# Substitutions in a nanobody against a bacterial ASCH domain protein

The target is a bacterial ASCH domain-containing protein, and the sequence used may be just one domain of it. The site spans helices and loops, with hydrophobic side chains lying beside a group of positive charges.

Target sequence: MGQWLLVRQKSTGKAEPEKIYKGVGAMKAITIREPWASMIADGKKMIEVRTWKTRHRGKLLLCAGKRKPGPLAGLAFAVADLADVRPLRPTDRNKTGGIFIPGAYAWVLSNIKKIQPFPARGWPGIFDHPIN

Starting nanobody (VHH): QVQLQESGGGLVQAGGSLRLSCAVSGSSVDFIVTGWYRQAPGKQREFVASITSGGSTNYRDSVKGRFTISRDNAKNTVYLQMNSLKPEDTAVYYCNADGYRGIGPGSYADYWGQGTQVTVSS

In silico complex, binder last:
């Protein structure tokens, strides 16, 4: 799935040589700033912390923000399953990278698979990222 | 009110060592990740090393085995031991502390020090 790097999300100019089913060619994505993105990639963090919740479940493209320097900054670096969104517990601290915010939500990531990183512009919230 | 105070920079011969310190003062903010970044003239600031409150470390590949980050929680201070220094390590080194303060918008606590110069002569 993450092997669509050769076909850019902006389809200006040249026609696409292969007929891939359009209309369903986007994946939900989120932006996570460094150093938290690198912790996910290293298996040191598997719960993302947000002050808001979503009904989305399933595939989630993980992008690292550019605001703070880091090995993954500005890149999409993994695909995970968003398995659950629930109230954050103090006992989650060892899976969040140490983060605990009373009243926040735990976004539980499973099946985190690193991909060949590629440049991706991050946006606030959950956004659609083209897949080709 | 939060301040990060770097110290320990200076001029050193290639192959030499320096230890940088970063003391965090002035707040009850819960900093979860503290680390070092550097910026050479004409280059973008780059990540060097980080340490979590739980002791997990991460390093830029080019400094692995030469630099060691550590934390003294009693002094609220983070250290960067830099060994086998090379001229390419010459830069201004910045301490950074990242974490959360409270809940809701603006709860991020991302603070930077003023920087300390490290110059490695050949």
């Amino acid at each position: 799935m993450g092997q669509w790097l050769l076909v850019r999300q902006k389809s200006t100019g040249k026609a696409e040589p292969e007929k891939i089913y359009k209309g369903v060619g986007a994946m939900k994505a989120i932006t996570i700033r460094e150093p938290w993105a690198s912790m996910i990639a290293d298996g040191k963090k598997m719960i993302e912390v947000r002050t808001w919740k979503t009904r989305h479940r399933g595939k989630l493209l993980l992008c690292a923000g550019k605001r703070k320097p880091g090995p993954l900054a500005g890149l999409a670096f993994a695909v995970a399953d968003l398995a659950d969104v629930r109230p954050l517990r103090p006992t989650d601290r060892n899976k969040t990278g140490g983060i605990f915010i009373p009243g926040a939500y735990a976004w539980v990531l499973s099946n985190i698979k690193k991909i060949q990183p590629f440049p991706a512009r991050g946006w606030p919230g959950i956004f659609d990222h083209p897949i080709n | 009110q939060v301040q990060l105070q770097e110290s320990g920079g200076g001029l050193v011969q290639a192959g030499g060592s320096l230890r940088l310190s970063c003391a965090v003062s002035g707040s009850s903010v819960d900093f979860i990740v503290t680390g070092w970044y550097r910026q050479a003239p004409g280059k973008q600031r780059e990540f060097v090393a980080s340490i979590t409150s739980g002791g997990s470390t991460n390093y830029r590949d080019s400094v692995k085995g030469r630099f060691t980050i550590s934390r003294d929680n009693a002094k609220n201070t983070v250290y960067l031991q830099m060994n086998s220094l090379k001229p390419e390590d010459t830069a201004v080194y910045y301490c950074n502390a990242d974490g959360y303060r409270g809940i809701g918008p603006g709860s991020y606590a991302d603070y930077w020090g003023q920087g300390t110069q490290v110059t490695v002569s050949s």

Numbering is sequential along each chain and follows no antibody scheme. Every structure is a model, and every binding outcome is predicted from those models rather than measured.

At the start, binder CDR1 residues Ile32 and Val33 lie against target Trp36 and its surroundings. In CDR3, binder Asp98 forms salt bridges with target Arg33 and Lys68, while binder Asp110 pairs with target Arg67. This design is the first lead, and each variant is built from and compared with the current lead.

## 1. Asp98Leu

With Asp98Leu, predicted binding is weaker. The aspartate pairs with target Arg33 and Lys68, whereas the variant cannot be placed reliably on the target. Leucine is similar in size but uncharged, so it probably leaves those basic side chains without a partner.

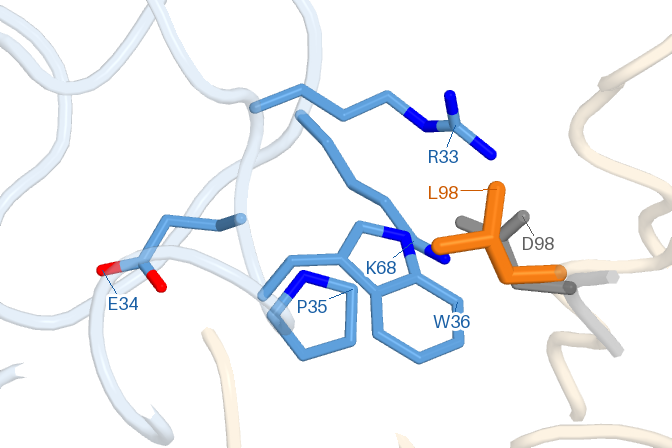
Asp98Leu laid onto the lead's pose, with the old side chain gray, the new one orange, and target residues including Arg33 and Lys68 blue. Dashes in these pictures mark polar contacts in a single prediction; a bond that most other predictions lack is treated as absent in the text.

## 2. Ser56Gly and Asn96Lys

The variant carrying Ser56Gly and Asn96Lys is predicted to bind worse. In the lead, binder Ser56 grazes target Lys44 and binder Asn96 hydrogen-bonds to target Lys68. The variant has no dependable binding geometry. Repulsion between the new lysine and target Lys68 is plausible, although the substitutions are not tested separately.

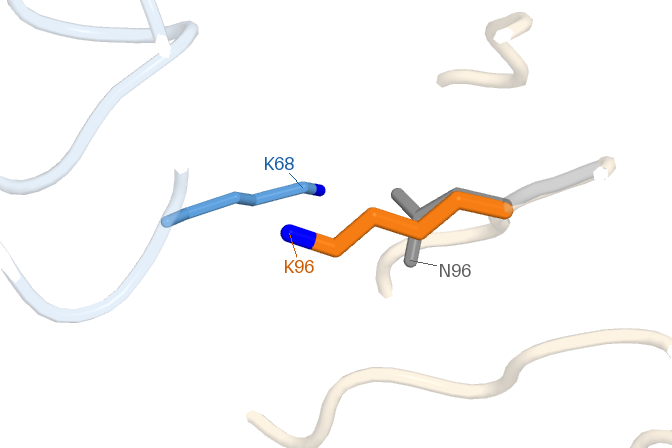
Asn96Lys superimposed on the lead's pose beside target Lys68.

## 3. Asn96Ile and Ile103Phe

Together, Asn96Ile and Ile103Phe are expected to reduce affinity. Isoleucine cannot supply the asparagine's hydrogen bond to target Lys68, and phenylalanine adds bulk where binder Ile103 only brushes target Ile101 and Pro102. The modelled complex is uncertain, and either change could be responsible.

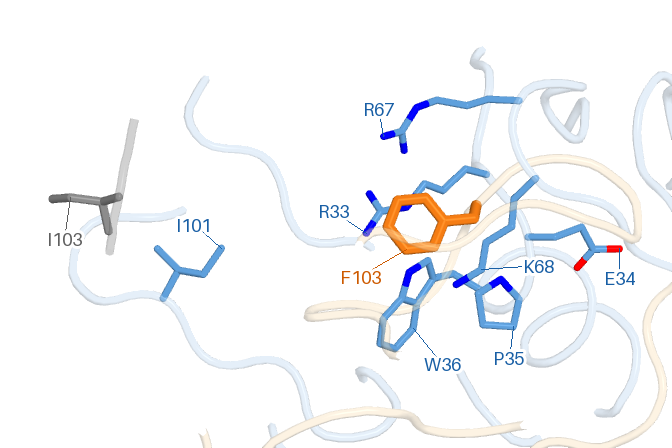
Ile103Phe laid onto the lead's pose, with target residues including Arg33 and Ile101.

## 4. Asn58Leu and Asp98Glu

Asn58Leu with Asp98Glu gives much stronger predicted binding, and this variant becomes the current lead. Binder Asn58 hardly reaches target Ser38 and Asp42, while leucine settles against target Pro35 and Ser38. Binder Glu98 keeps the salt bridges to target Arg33 and Lys68 and adds a hydrogen bond to target Trp36.

Elsewhere, binder Phe47 gains target Gly70 and binder Thr52 gains target Trp36, though binder Tyr100 leaves target Ile99. Added nonpolar packing and the longer reach of glutamate may both contribute.

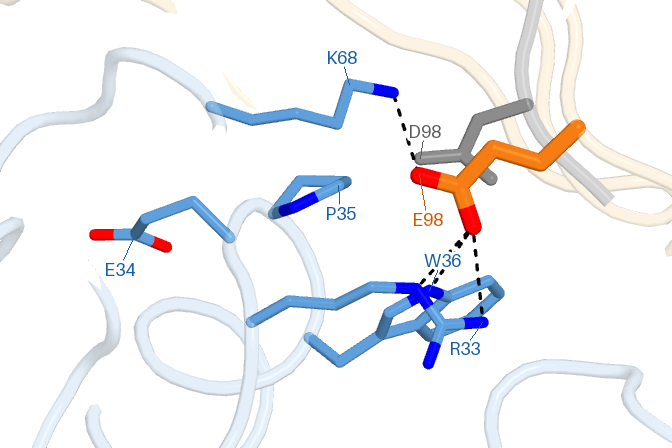
Asp98Glu with target Arg33, Trp36 and Lys68.

## 5. Leu58Phe

Leu58Phe is predicted to bind worse, so leucine stays. The ring meets target Trp36, Met39 and Gly97 instead of Pro35 and Ser38, and the nanobody shifts. Binder Thr52 picks up target Gly98, while binder Ile32 trades target Trp36 and Ile99 for Ile101. Accommodating the larger side chain seems to cost useful CDR1 packing.

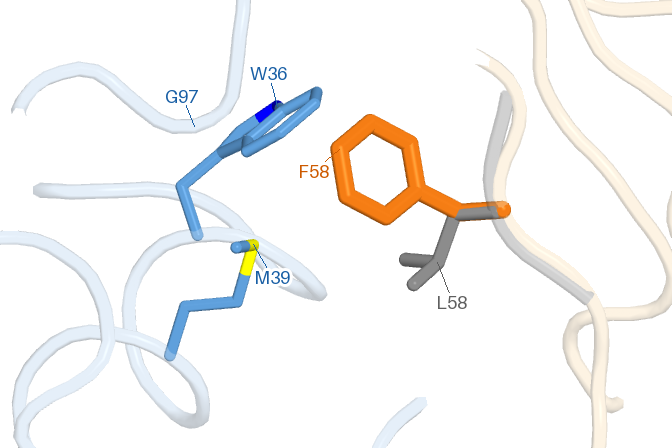
Leu58Phe near target Trp36, Met39 and Gly97, with the old binder laid onto the new pose.

## 6. Tyr100Val

Tyr100Val leaves predicted binding about the same and is not kept. Valine rests on target Ile101, as tyrosine does. Binder Tyr108 also gains that contact, and binder Arg45 replaces binder Phe47 against target Pro69. The aromatic ring at binder position 100 appears dispensable.

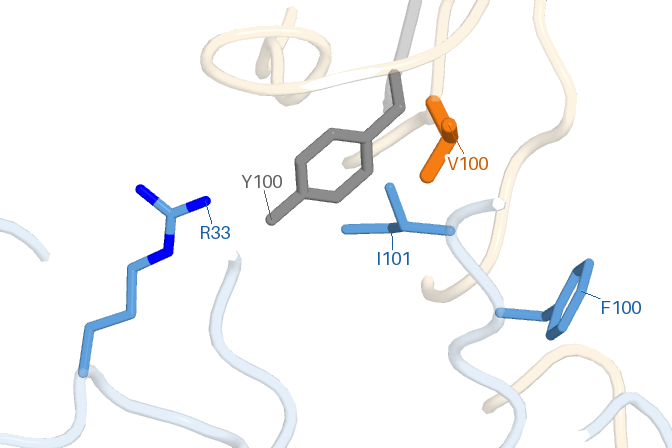
Tyr100Val with target Arg33, Phe100 and Ile101.

## 7. Ser53Leu and Asp110Tyr

After Ser53Leu and Asp110Tyr, predicted binding is weaker. Binder Ser53 hydrogen-bonds to the backbone of target Gly98, but leucine finds no lasting contact. Binder Asp110, which in this lead only skims target Lys68, gives way to a tyrosine lying against target Arg67. Losing the serine hydroxyl, the negative charge or both may outweigh that packing and a new hydrogen bond from binder Tyr37 to target Lys68.

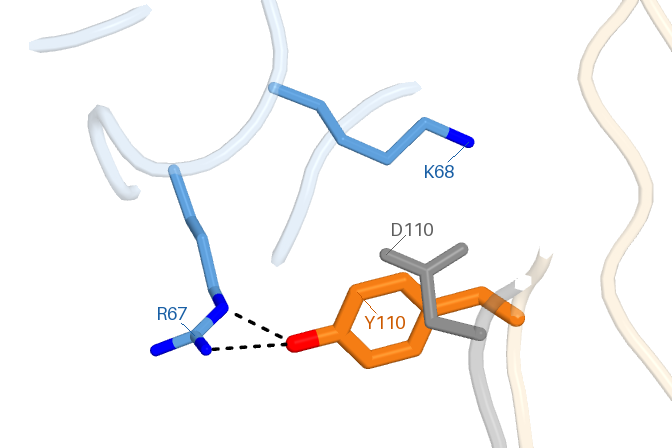
Asp110Tyr beside target Arg67 and Lys68.

## 8. Tyr100Leu and Tyr108Phe

The combination of Tyr100Leu and Tyr108Phe is expected to enhance affinity greatly, and both enter the current lead. Binder Leu100 has only glancing contact with target Thr51 and Ile101. Binder Phe108 keeps the tyrosine's packing on target Arg33, adds target Ile101, and hydrogen-bonds through its backbone to target Arg67.

Binder Ile32 also gains target Ile101, binder Arg45 gains target Pro69, and a backbone hydrogen bond joins binder Gly54 to target Gly98. The smaller, less polar pair may let the interface settle more closely, but neither substitution can take the credit alone.

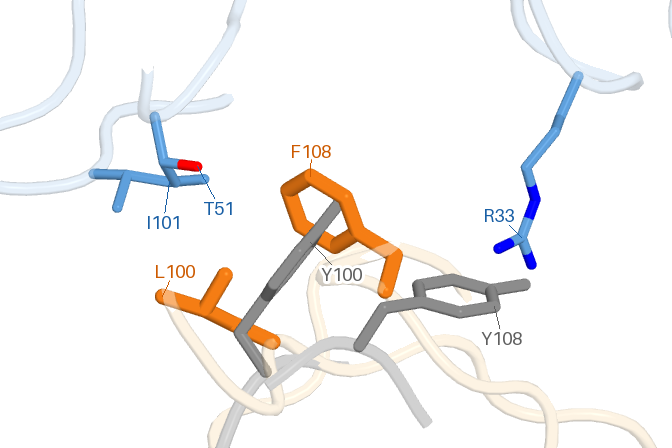
Tyr100Leu and Tyr108Phe with target Arg33, Thr51 and Ile101, the old binder superimposed on the new pose.

## 9. Ser53Tyr and Gly54His

Introducing Ser53Tyr and Gly54His weakens predicted binding. The serine's light contact with target Gly98 and Ile99 is replaced by nothing steady. Histidine leans on target Gly98 but lacks the glycine's backbone hydrogen bond, and binder Thr52 loses its bond to the backbone of target Gly97. Disturbed hydrogen bonding along CDR2 is a likely cost.

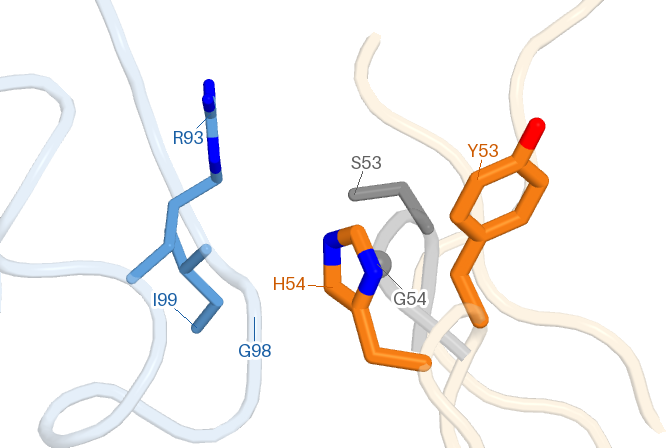
Ser53Tyr and Gly54His with target Arg93, Gly98 and Ile99.

## 10. Glu98Asp

The reversion Glu98Asp is predicted to bind far worse. Aspartate still pairs with target Arg33 and Lys68, but loses the packing on Arg33 and the hydrogen bond to target Trp36. Binder Asp110 also loses its salt bridge and packing with target Lys68. Since charge is unchanged, this single substitution points to the reach provided by glutamate's extra methylene.

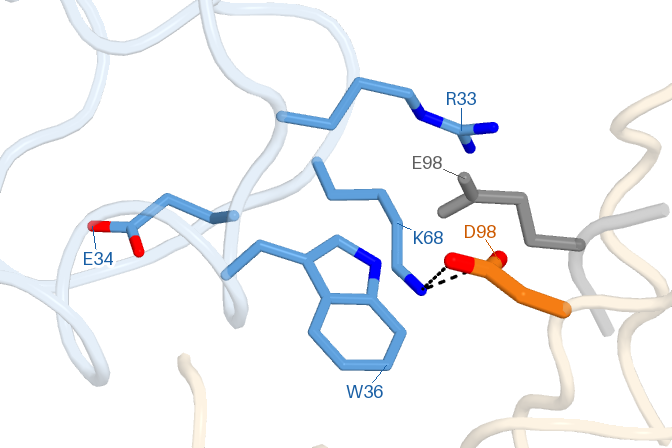
Glu98Asp among target Arg33, Glu34, Trp36 and Lys68.

## 11. Asp110Ser

Asp110Ser is expected to reduce affinity sharply. In the current lead, the aspartate forms salt bridges with target Arg67 and Lys68, whereas serine scarcely reaches Lys68. The hydrogen bond from binder Glu98 to target Trp36 disappears too. As in variant 10, changing one acid disturbs the other, suggesting a shared network.

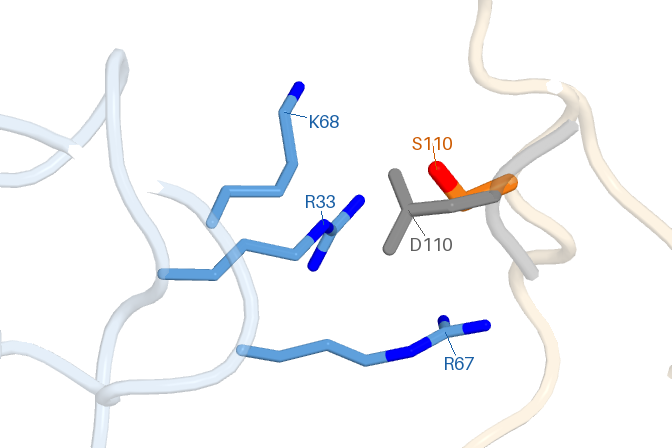
Asp110Ser with target Arg33, Arg67 and Lys68.

## 12. Ser50Arg and Phe108Asn

With Ser50Arg and Phe108Asn, predicted binding is much weaker. In the lead, binder Ser50 sits against target Pro35, and binder Phe108 covers target Arg33 and Ile101. No trustworthy arrangement emerges for the variant. Arginine may crowd the proline, and the small, polar asparagine probably cannot replace the ring's packing.

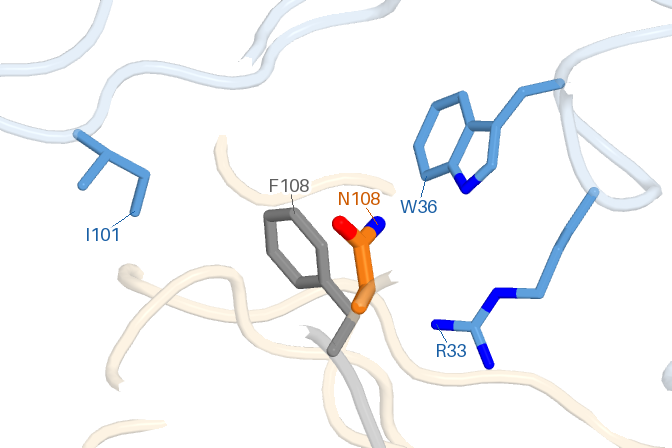
Phe108Asn with target Arg33, Trp36 and Ile101.

## 13. Ser50Lys and Leu58Thr

Ser50Lys plus Leu58Thr is predicted to bind far worse. Both original residues contact target Pro35 in the current lead, and the variant's placement is too uncertain to assign contacts. A long cation may fit poorly in the serine's space, while threonine offers less hydrophobic surface than leucine.

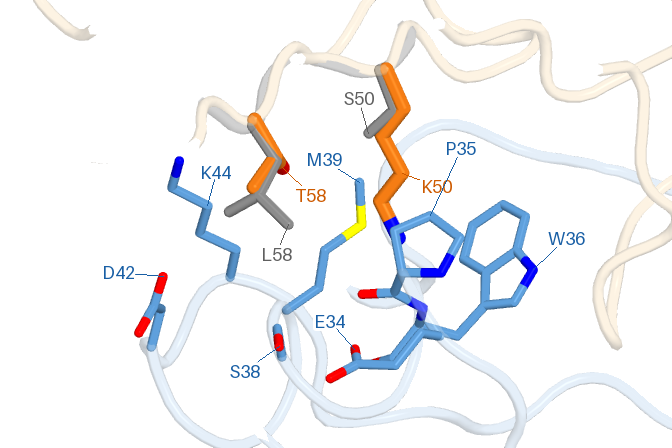
Ser50Lys and Leu58Thr laid onto the lead's pose, with target residues including Pro35, Ser38 and Met39.

## 14. Ser50Trp and Gly102Gln

Pairing Ser50Trp with Gly102Gln brings a large fall in predicted affinity. Binder position 102 remains in faint contact with target Thr51, while tryptophan spreads beyond target Pro35 to Glu34, Gly70 and Pro71. Despite some added packing elsewhere, binder Ile32, Arg45 and Thr52 lose interactions with target Ile101, Pro69 and Gly97, respectively. Bulk at binder position 50, shared with variants 12 and 13, may be the problem even without a charge.

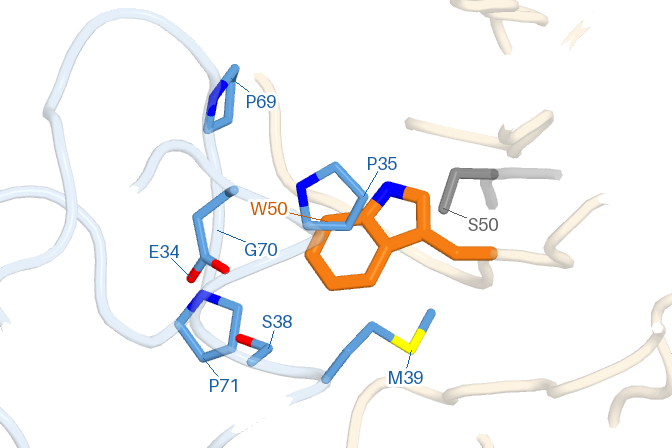
Ser50Trp with target Glu34, Pro35, Gly70 and Pro71.

## 15. Gly54Ile

Gly54Ile is predicted to bind better and joins the current lead. In place of glycine's backbone hydrogen bond to target Gly98, isoleucine nestles against target Arg93, Asn94, Gly97 and Gly98. Binder Phe47 regains target Gly70 and Pro71. The newly covered surface appears to outweigh the losses, which include binder Ile32 on target Ile101 and binder Thr52 on target Gly97.

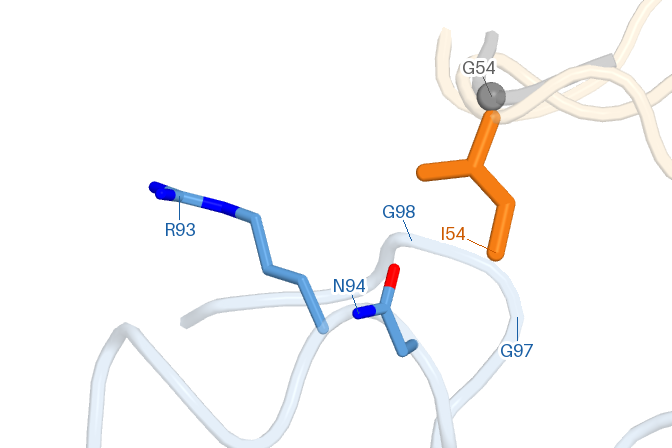
Gly54Ile with target Arg93, Asn94, Gly97 and Gly98, the old binder laid onto the new pose.

## 16. Pro105Ile

Pro105Ile makes no appreciable difference to predicted binding, and proline is retained. Proline just brushes target Thr51, and isoleucine adds only an equally faint contact with target Ile101. This position seems peripheral to the interface.

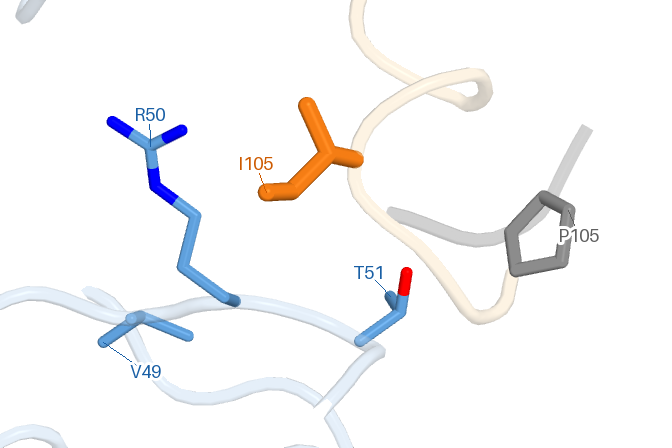
Pro105Ile near target Val49, Arg50 and Thr51, with the old binder superimposed on the new pose.

## 17. Phe108Tyr

Under Phe108Tyr, expected affinity is essentially unchanged, so the lead keeps phenylalanine. Phenylalanine now lies against target Arg33, while tyrosine contacts target Ile99 and Ile101. Either ring apparently serves. This cautions against attributing the gain in variant 8 to Tyr108Phe alone, although the background now includes binder Ile54.

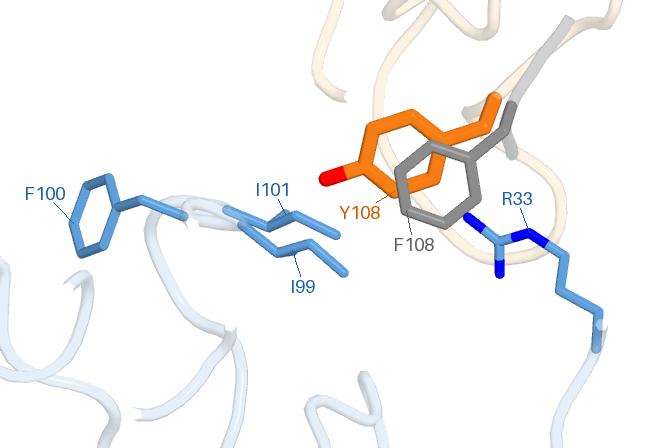
Phe108Tyr with target Arg33, Ile99, Phe100 and Ile101.

## 18. Ile32Met and Ser50Arg

For Ile32Met with Ser50Arg, predicted binding is far weaker. The lead sets binder Ile32 against target Trp36 and Ile99 and binder Ser50 against target Pro35, but the variant yields no reliable complex. Crowding at binder position 50 is again plausible, though the more flexible methionine may contribute.

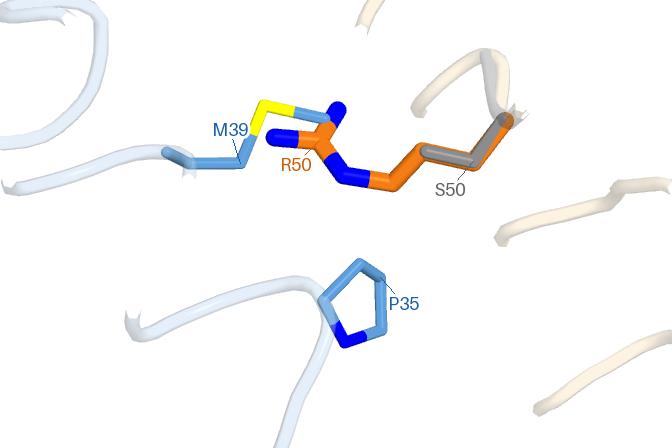
Ser50Arg laid onto the lead's pose beside target Pro35 and Met39.

## The final lead and what the target favors

The best design is variant 15, which carries Gly54Ile, Asn58Leu, Asp98Glu, Tyr100Leu and Tyr108Phe. It is predicted to bind far better than the start, and its interface is modelled with confidence.

Final sequence: QVQLQESGGGLVQAGGSLRLSCAVSGSSVDFIVTGWYRQAPGKQREFVASITSIGSTLYRDSVKGRFTISRDNAKNTVYLQMNSLKPEDTAVYYCNAEGLRGIGPGSFADYWGQGTQVTVSS

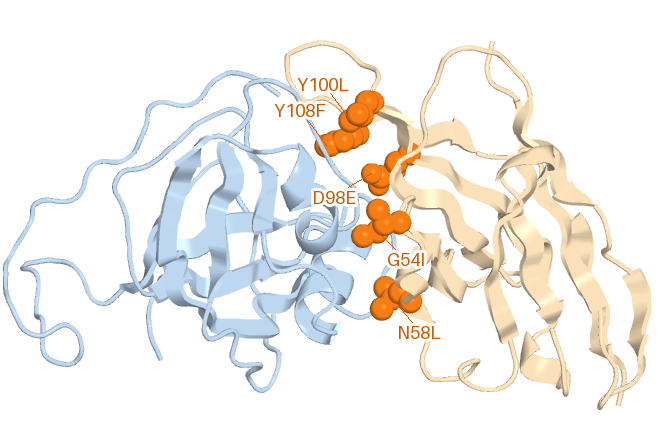
The whole final complex, with the target pale blue, the binder pale orange, and side chains that differ from the start as orange spheres.

The predictions favor acidic side chains facing the target's basic patch. Glutamate at binder position 98 reaches target Arg33, Lys68 and Trp36 together, while binder Asp110 pairs with target Lys68 and binder Asn96 hydrogen-bonds to it. Single substitutions support the importance of both acids.

Around this network, the predictions favor well-fitted hydrophobic packing. Binder Ile32, Val33 and Thr52 surround target Trp36, and binder framework residues Tyr37, Arg45 and Phe47 cover the target loop from Pro69 to Pro71. Isoleucine suits binder position 54, beside target Arg93 and Asn94, and leucine suits binder position 58, beside target Ser38 and Met39. Binder position 108 accepts phenylalanine or tyrosine, while position 100 needs no ring.

In the binder, the predictions argue against shortening Glu98, removing the charge at 98 or 110, and enlarging Leu58 to phenylalanine. They also favor keeping Asn96 and a small residue at position 50, against target Pro35, although those two lessons rest only on paired substitutions.